Q: How does this antibody Fv sit on its target, a bacterial dodecin domain-containing protein?

Starting design: VH: QVQLQESGPGLVKPSQTLSLTCSFSGFSLSNLFVGVGWIRQPSGKGLEWLAHIRGTNTIMYNPSLKSRLTISKDTSKNQVSLKITSVTAADTAVYFCARVILTNPGYSSWGQGTLVTVSS VL: DIQMTQSTSSLSASVGDRVTITCRASQSIDDYLNWYQQKPGKAVKLLIYWANKLQSGVPSRFSGSGSGTDYTLTISSLQQEDFATYFCQQTYTGPSTFGQGTKLEIK

Target: MKDKKKKKSKDEVISAASATESSGSVGSVARVTEIIASSPTSFEDAVAVGVARACKTLQNVTGAWVQDQKVDVADGKITAFRVNLKVTFILND

Structure prediction before any mutation:
């Protein structure tokens, strides 16, 4: 399986690398959805888990912003790494 | 092309440590979506998942075996290793390694397996 | 741990038959369900992931269905090369667990 390309965009304006670079007769429309993911291991793992979960239900995921990073703490120890992701995907016609 | 190959000792005496190596090509654990897992199958029996390790260094072990298992990776060599301590006859099985990708999460490519026999 | 049960251990069928193989989870697994084919002397092959997604290179006669705790693999028109053992696997929570397998044999 080929690695997925990760793309980003900055805000709620509909944007994706594929959509913003289209030149043909019709432009592409992207949607952004917000999810929160967590990992006991690292922020990088939380992002990977979040993007993977998005790919289960969404087609044509092209990128995600890391909007926010947060840790949970209990008894002086980090117990979770959380990320708030804005996931970009291209809408099918 | 994705390929995985297991190597192991073939025969191990009870109470010793079983060491297995998975050598692979066509993908890298530098990809954060990728993992390699170990699955075993005793003769004529079903599949038992043992452990996996991801490119993020996230590790999961089968809890029933956790105290005896150690999984590790060497990303530059495209290798993943598994050690099982204090083996018994119950550890006799064919041992497989396999690749998982989180965005398409089945074990999509498997090695051929290597037989390990624990014999007193 | 989530137990995966394949209630039929062996199933006989003829080429051309429609075959269904079932898998039940001890709790809901939210479609985190894979199907595999195992033949002697060959590497294990992934058929279906996320309950109903067909893996690349797998013939379209294979399909997956189900939700919650009950899942089904269907082979719409059995071919000679489909005689094998089929396993389900959950990846919803650790440890990942497999069903015991269903052997599909020539009638």
């Amino acid at each position: 399986m080929k690695d997925k390309k990760k793309k980003k965009s900055k805000d709620e304006v509909i944007s994706a690398a594929s959509a913003t670079e289209s030149s043909g007769s019709v432009g592409s429309v992207a949607r952004v959805t917000e999810i929160i993911a967590s990992s006991p291991t690292s922020f990088e793992d939380a992002v990977a888990v979040g993007v993977a979960r998005a790919c289960k239900t969404l087609q044509n995921v092209t990128g995600a912003w890391v909007q926010d990073q947060k840790v949970d703490v209990a008894d002086g120890k980090i117990t979770a790494f959380r990320v708030n992701l804005k996931v970009t995907f291209i809408l099918n016609d | 092309q994705v390929q995985l190959q297991e190597s192991g000792p073939g025969l191990v005496k009870p109470s010793q440590t079983l060491s297995l190596t998975c050598s692979f090509s066509g993908f890298s654990l530098s990809n954060l979506f990728v993992g390699v897992g170990w699955i075993r199958q005793p003769s004529g029996k079903g599949l038992e998942w043992l452990a996996h390790i991801r490119g993020t260094n996230t590790i999961m072990y089968n809890p029933s075996l956790k105290s005896r298992l150690t999984i590790s990776k060497d990303t530059s060599k495209n290798q993943v290793s598994l050690k099982i301590t204090s083996v018994t006859a119950a550890d006799t099985a064919v041992y497989f390694c396999a690749r998982v990708i989180l965005t398409n999460p089945g074990y999509s490519s498997w090695g051929q397996g290597t037989l390990v026999t624990v014999s007193s | 741990d989530i137990q995966m049960t394949q209630s039929t251990s062996s199933l006989s069928a003829s080429v051309g038959d429609r075959v269904t193989i079932t898998c039940r989870a001890s709790q809901s697994i939210d479609d985190y369900l894979n199907w595999y084919q195992q033949k002697p002397g060959k590497a294990v092959k992934l058929l279906i992931y996320w309950a109903n997604k067909l893996q690349s290179g797998v013939p379209s006669r294979f399909s997956g269905s189900g939700s919650g705790t009950d899942y089904t693999l269907t082979i719409s028109s059995l071919q000679q090369e489909d005689f094998a053992t089929y396993f389900c696997q959950q990846t919803y929570t650790g440890p990942s667990t497999f069903g015991q397998g269903t052997k599909l044999e020539i009638k």

A: It lies along a target helix. The heavy chain (HC) covers the acidic Glu44 and Asp45, the neighbouring loop residue Thr41, and a nonpolar stretch from Ala48 to Cys55. The light chain (LC) meets Cys55 and Lys56. Binder residues carry HC or LC, and numbering runs sequentially along each chain. All structures and effects on binding here are computed predictions, not measurements.

Q: What does methionine in place of HC Val100 do?

A: It is expected to help. Neither side chain keeps a steady hold on the target from this CDR-H3 position, so contacts do not explain the gain. This design becomes the parent sequence, on which further substitutions are made.

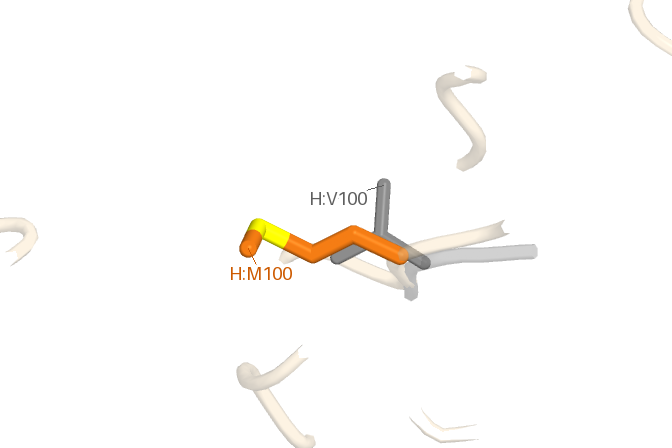
Methionine (orange) in place of HC Val100 (gray), with no target residue, otherwise blue, near enough to draw. In every panel, a dashed line is a polar contact in that particular model; the discussion ignores those that don't recur across predictions.

Q: And methionine in place of HC Thr103, in the same loop?

A: Computed binding stays about level. Either residue rests against target Ala52, although the binder shifts and HC Leu102 now reaches target Val49. The parent sequence keeps threonine.

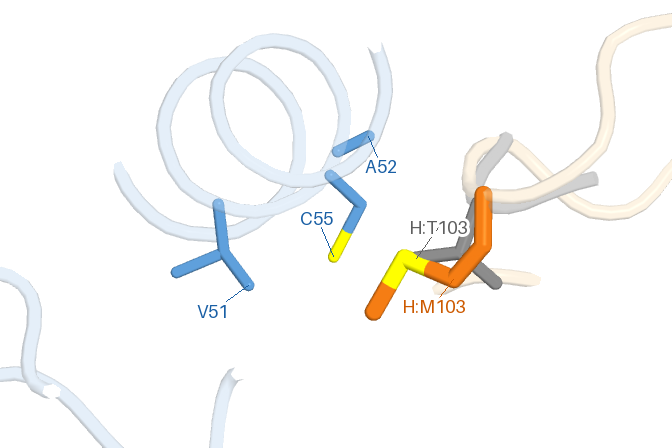
Methionine in place of HC Thr103, with target Val51, Ala52 and Cys55.

Q: What about methionine in place of HC Arg54, in CDR-H2?

A: That is a large predicted loss. Arginine forms a salt bridge with target Asp45, whereas the variant cannot be placed reliably on the target. Losing the positive charge is the likely cause.

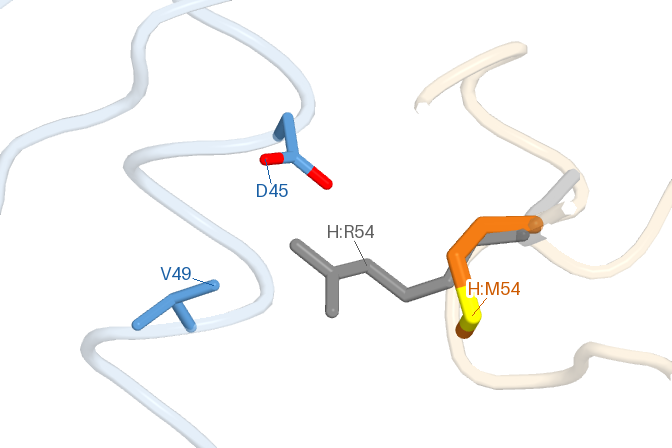
Methionine in place of HC Arg54, overlaid on the parent pose, with target Asp45 and Val49.

Q: Suppose a design has aspartate in place of HC Leu102, arginine in place of HC Thr103, isoleucine in place of LC Asp30 and leucine in place of LC Tyr32?

A: Computed binding goes down sharply. In the parent sequence, the HC pair touches target Ala48 and Ala52, and the CDR-L1 pair engages target Lys56. No dependable arrangement emerges afterwards. Charges may suit the alanine surface poorly, but no single substitution can be blamed.

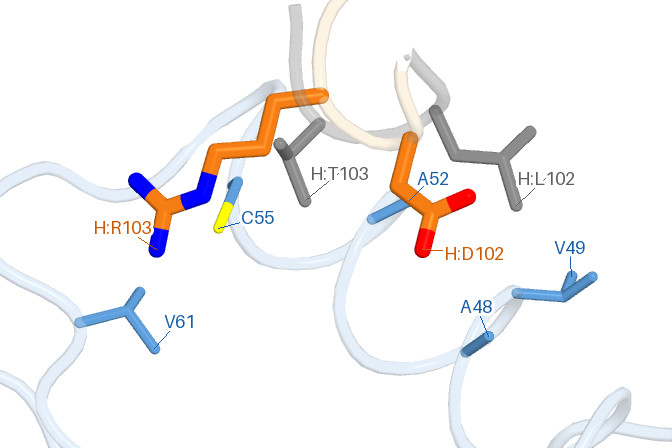
Aspartate and arginine in place of HC Leu102 and Thr103, overlaid on the parent pose, with target Ala48, Ala52 and Cys55.

Q: How does aspartate in place of HC Thr56 fare?

A: It is predicted to bind far worse. This CDR-H2 threonine hydrogen-bonds to target Asp45, and with aspartate the binder's position becomes uncertain. The target's acidic side chains probably repel the added negative charge.

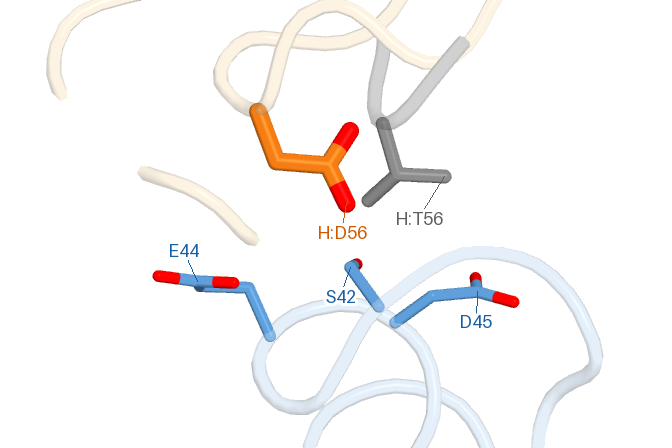
Aspartate in place of HC Thr56, with target Ser42, Glu44 and Asp45.

Q: And glycine in place of HC Phe33, in CDR-H1?

A: It is expected to hurt badly. The ring lies against target Ala48 and Val51, and without it no clear binding mode appears. That suggests this nonpolar contact helps seat the antibody.

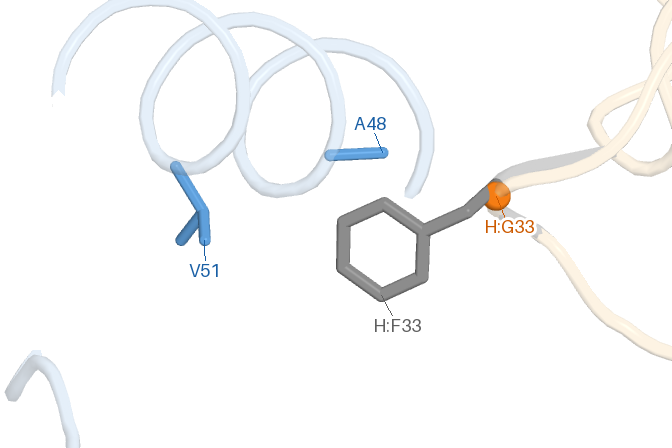
Glycine in place of HC Phe33, overlaid on the parent pose, with target Ala48 and Val51.

Q: What happens with lysine in place of HC Arg54?

A: Computed binding goes down, though less than with methionine. The salt bridge to target Asp45 survives, so charge seems to be only part of the requirement. Arginine's reach and broad guanidinium group may fit the carboxylate better.

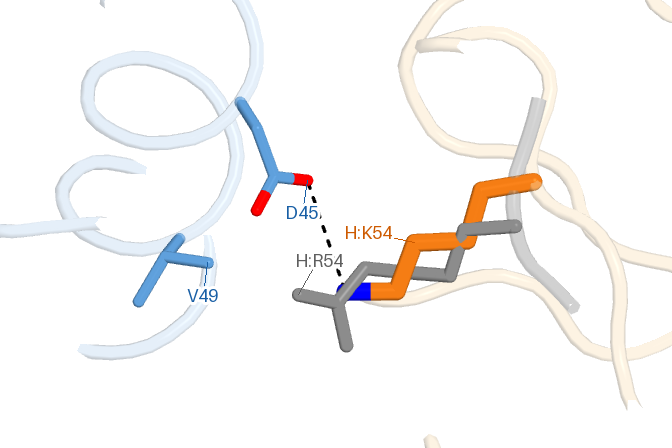
Lysine in place of HC Arg54, with target Asp45 and Val49.

Q: What of aspartate in place of HC Asn57, arginine in place of HC Thr58, arginine in place of HC Leu102 and serine in place of HC Thr103?

A: Together they bring a large predicted loss. Beforehand, HC Asn57 grazes target Thr41, HC Thr58 hydrogen-bonds to target Thr41 and Asp45, and the CDR-H3 pair covers the target alanines. The variant's placement is too uncertain to read contacts from, and the substitutions' effects cannot be separated.

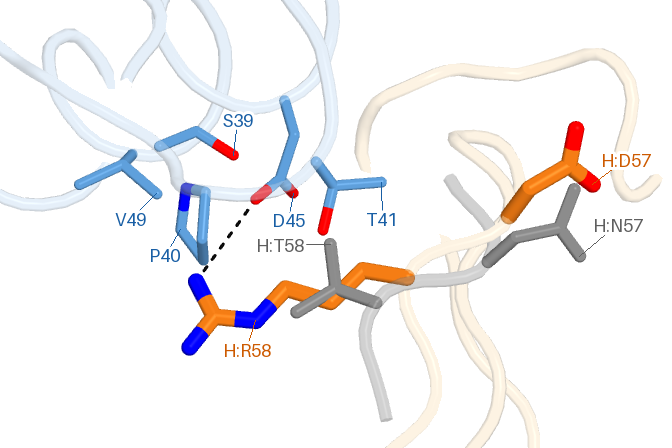
Aspartate and arginine in place of HC Asn57 and Thr58, with target Pro40, Thr41 and Asp45.

Q: And isoleucine in place of HC Leu32, in CDR-H1?

A: This design is predicted to bind far better. Leucine leans on target Glu44, while isoleucine keeps that contact and adds target Ala48. Branching nearer the backbone may fit the helix surface more closely. The substitution joins HC Met100 in the parent sequence.

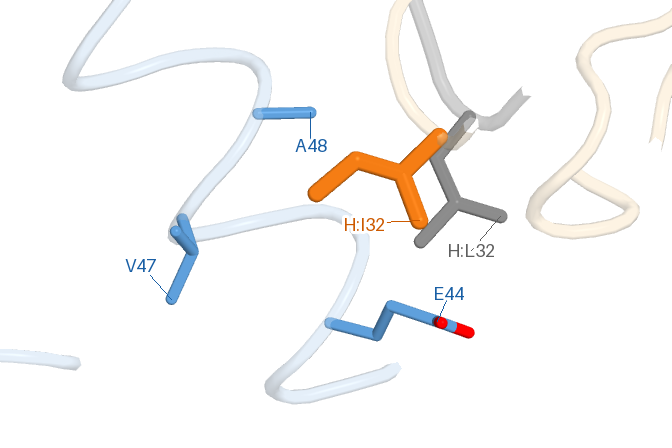
Isoleucine in place of HC Leu32, with target Glu44, Val47 and Ala48.

Q: How about glycine in place of HC Asn57, histidine in place of HC Thr58, aspartate in place of LC Tyr32 and aspartate in place of LC Thr91?

A: Computed binding goes up, and all four enter the parent sequence. HC His58 keeps the hydrogen bond to target Thr41, loses the one to Asp45, and nestles against both residues and Pro40. LC Asp32 trades tyrosine's packing against target Lys56 for a salt bridge. HC Gly57 only brushes target Thr41, as asparagine does, and LC position 91, in CDR-L3, has no lasting contact either way. The new packing and charge pairing are plausible contributors, but neither is isolated.

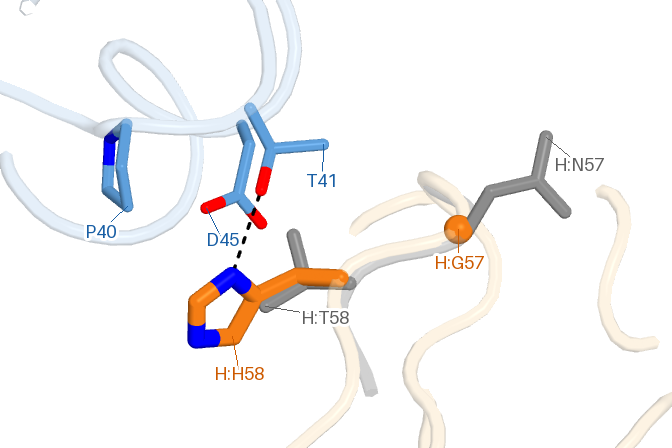
Glycine and histidine in place of HC Asn57 and Thr58, with target Pro40, Thr41 and Asp45.

Q: What does tryptophan in place of HC Leu102 do?

A: A large predicted loss follows. Leucine touches target Ala48, and tryptophan spreads onto Val49 and Ala52 as well. Meanwhile HC Thr103 loses target Ala52, and HC His58 picks up target Asp3. The bulky ring may crowd out its neighbour, so touching more of the target need not mean fitting better.

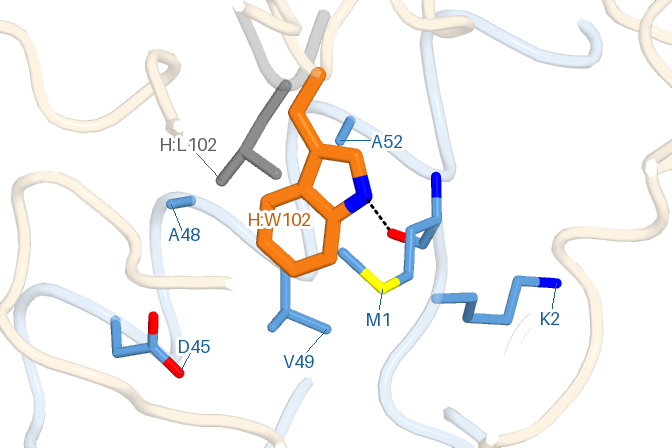
Tryptophan in place of HC Leu102, with target Ala48, Val49 and Ala52.

Q: And alanine in place of HC Thr56?

A: Predicted binding is essentially unchanged. Alanine still sits against target Glu44 and Asp45, and although the hydrogen bond to Asp45 goes, a backbone hydrogen bond to target Ser42 appears. The hydroxyl therefore looks dispensable, but the parent sequence retains threonine.

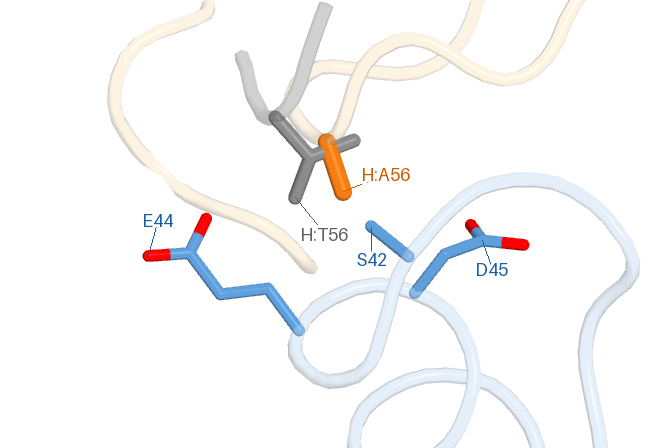
Alanine in place of HC Thr56, with target Ser42, Glu44 and Asp45.

Q: What about tyrosine in place of HC Arg54?

A: Computed binding goes down steeply. The salt bridge with target Asp45 gives way to a hydrogen bond to the backbone of target Met1, and HC His58 comes off target Pro40. Like methionine, neutral tyrosine apparently cannot stand in for the charge.

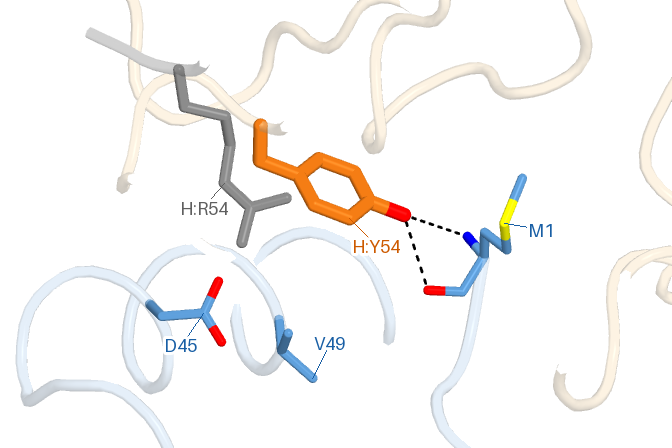
Tyrosine in place of HC Arg54, with target Met1, Asp45 and Val49.

Q: Suppose there is leucine in place of HC Ile32, valine in place of HC Met100, leucine in place of HC Ile101 and tyrosine in place of LC Ser96?

A: The combination is expected to hurt. HC Leu32 keeps target Glu44 but loses Ala48, while the other three positions have no consistent contact before or after. HC Thr56 also parts from target Glu44, and HC Leu102 from target Ala48. Undoing two favorable substitutions may account for the loss, though the others could contribute.

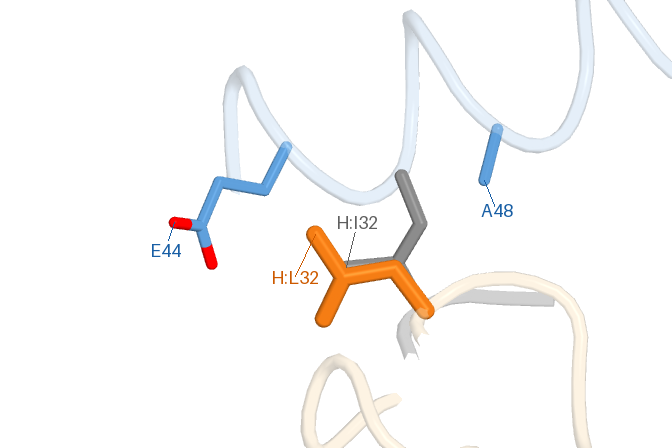
Leucine in place of HC Ile32, with target Glu44 and Ala48.

Q: And tyrosine in place of HC Arg54, threonine in place of HC His58, threonine in place of HC Ser108 and tyrosine in place of LC Ser96?

A: That design is predicted to bind much worse. HC Tyr54 finds no steady partner, and HC Thr58 merely skims target Thr41 and Asp45, without histidine's contact with Pro40. The other two sites, in CDR-H3 and CDR-L3, still make no regular contact. The missing salt bridge is a likely factor, since HC Tyr54 alone gives a large predicted loss.

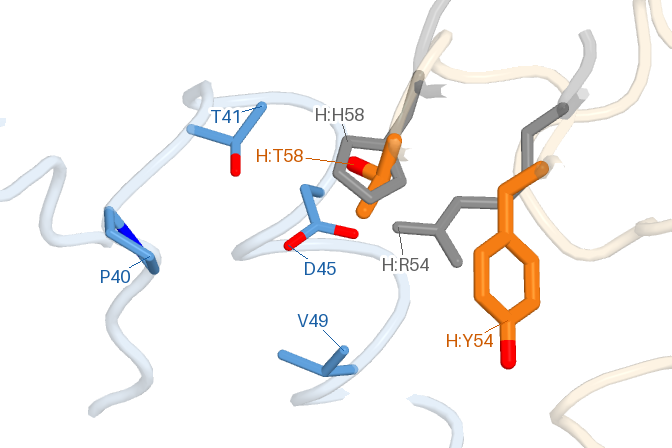
Tyrosine and threonine in place of HC Arg54 and His58, with target Pro40, Thr41 and Asp45.

Q: How does leucine in place of HC Thr56 fare?

A: It gives a predicted loss. Leucine still meets target Glu44 and Asp45 but makes no hydrogen bond, while HC Ile32 loses target Glu44 and HC His58 loses target Pro40. Since alanine is tolerated, bulk is a likelier cause than the missing hydroxyl.

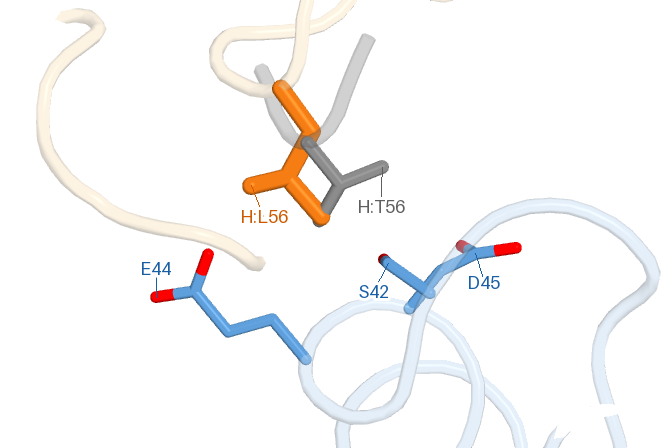
Leucine in place of HC Thr56, with target Ser42, Glu44 and Asp45.

Q: Which design ranks highest overall?

A: The one carrying HC Ile32, Gly57, His58 and Met100 with LC Asp32 and Asp91. It is predicted to bind far better than the starting design, with a confidently modelled interface.

Its sequence: VH: QVQLQESGPGLVKPSQTLSLTCSFSGFSLSNIFVGVGWIRQPSGKGLEWLAHIRGTGHIMYNPSLKSRLTISKDTSKNQVSLKITSVTAADTAVYFCARMILTNPGYSSWGQGTLVTVSS VL: DIQMTQSTSSLSASVGDRVTITCRASQSIDDDLNWYQQKPGKAVKLLIYWANKLQSGVPSRFSGSGSGTDYTLTISSLQQEDFATYFCQQDYTGPSTFGQGTKLEIK

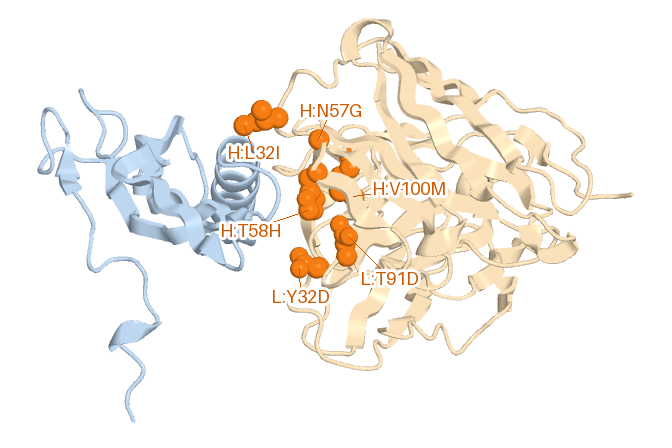
The whole complex, with the target pale blue, the binder pale orange and side chains that differ from the start as orange spheres.

Q: So what does this target want from a binder?

A: The predictions favor arginine at HC 54 to pair with target Asp45, and a small, uncharged residue at HC 56. Around target Ala48 they favor well-fitted nonpolar side chains: HC Ile32, Phe33 and Leu102. HC Met100 is expected to help without steady contact. HC His58 by the target loop and LC Asp32 opposite target Lys56 are supported only as part of a group. The predictions argue against lysine or, especially, a neutral residue at HC 54, negative charge or bulk at HC 56, stripping the side chain from HC 33, and tryptophan at HC 102.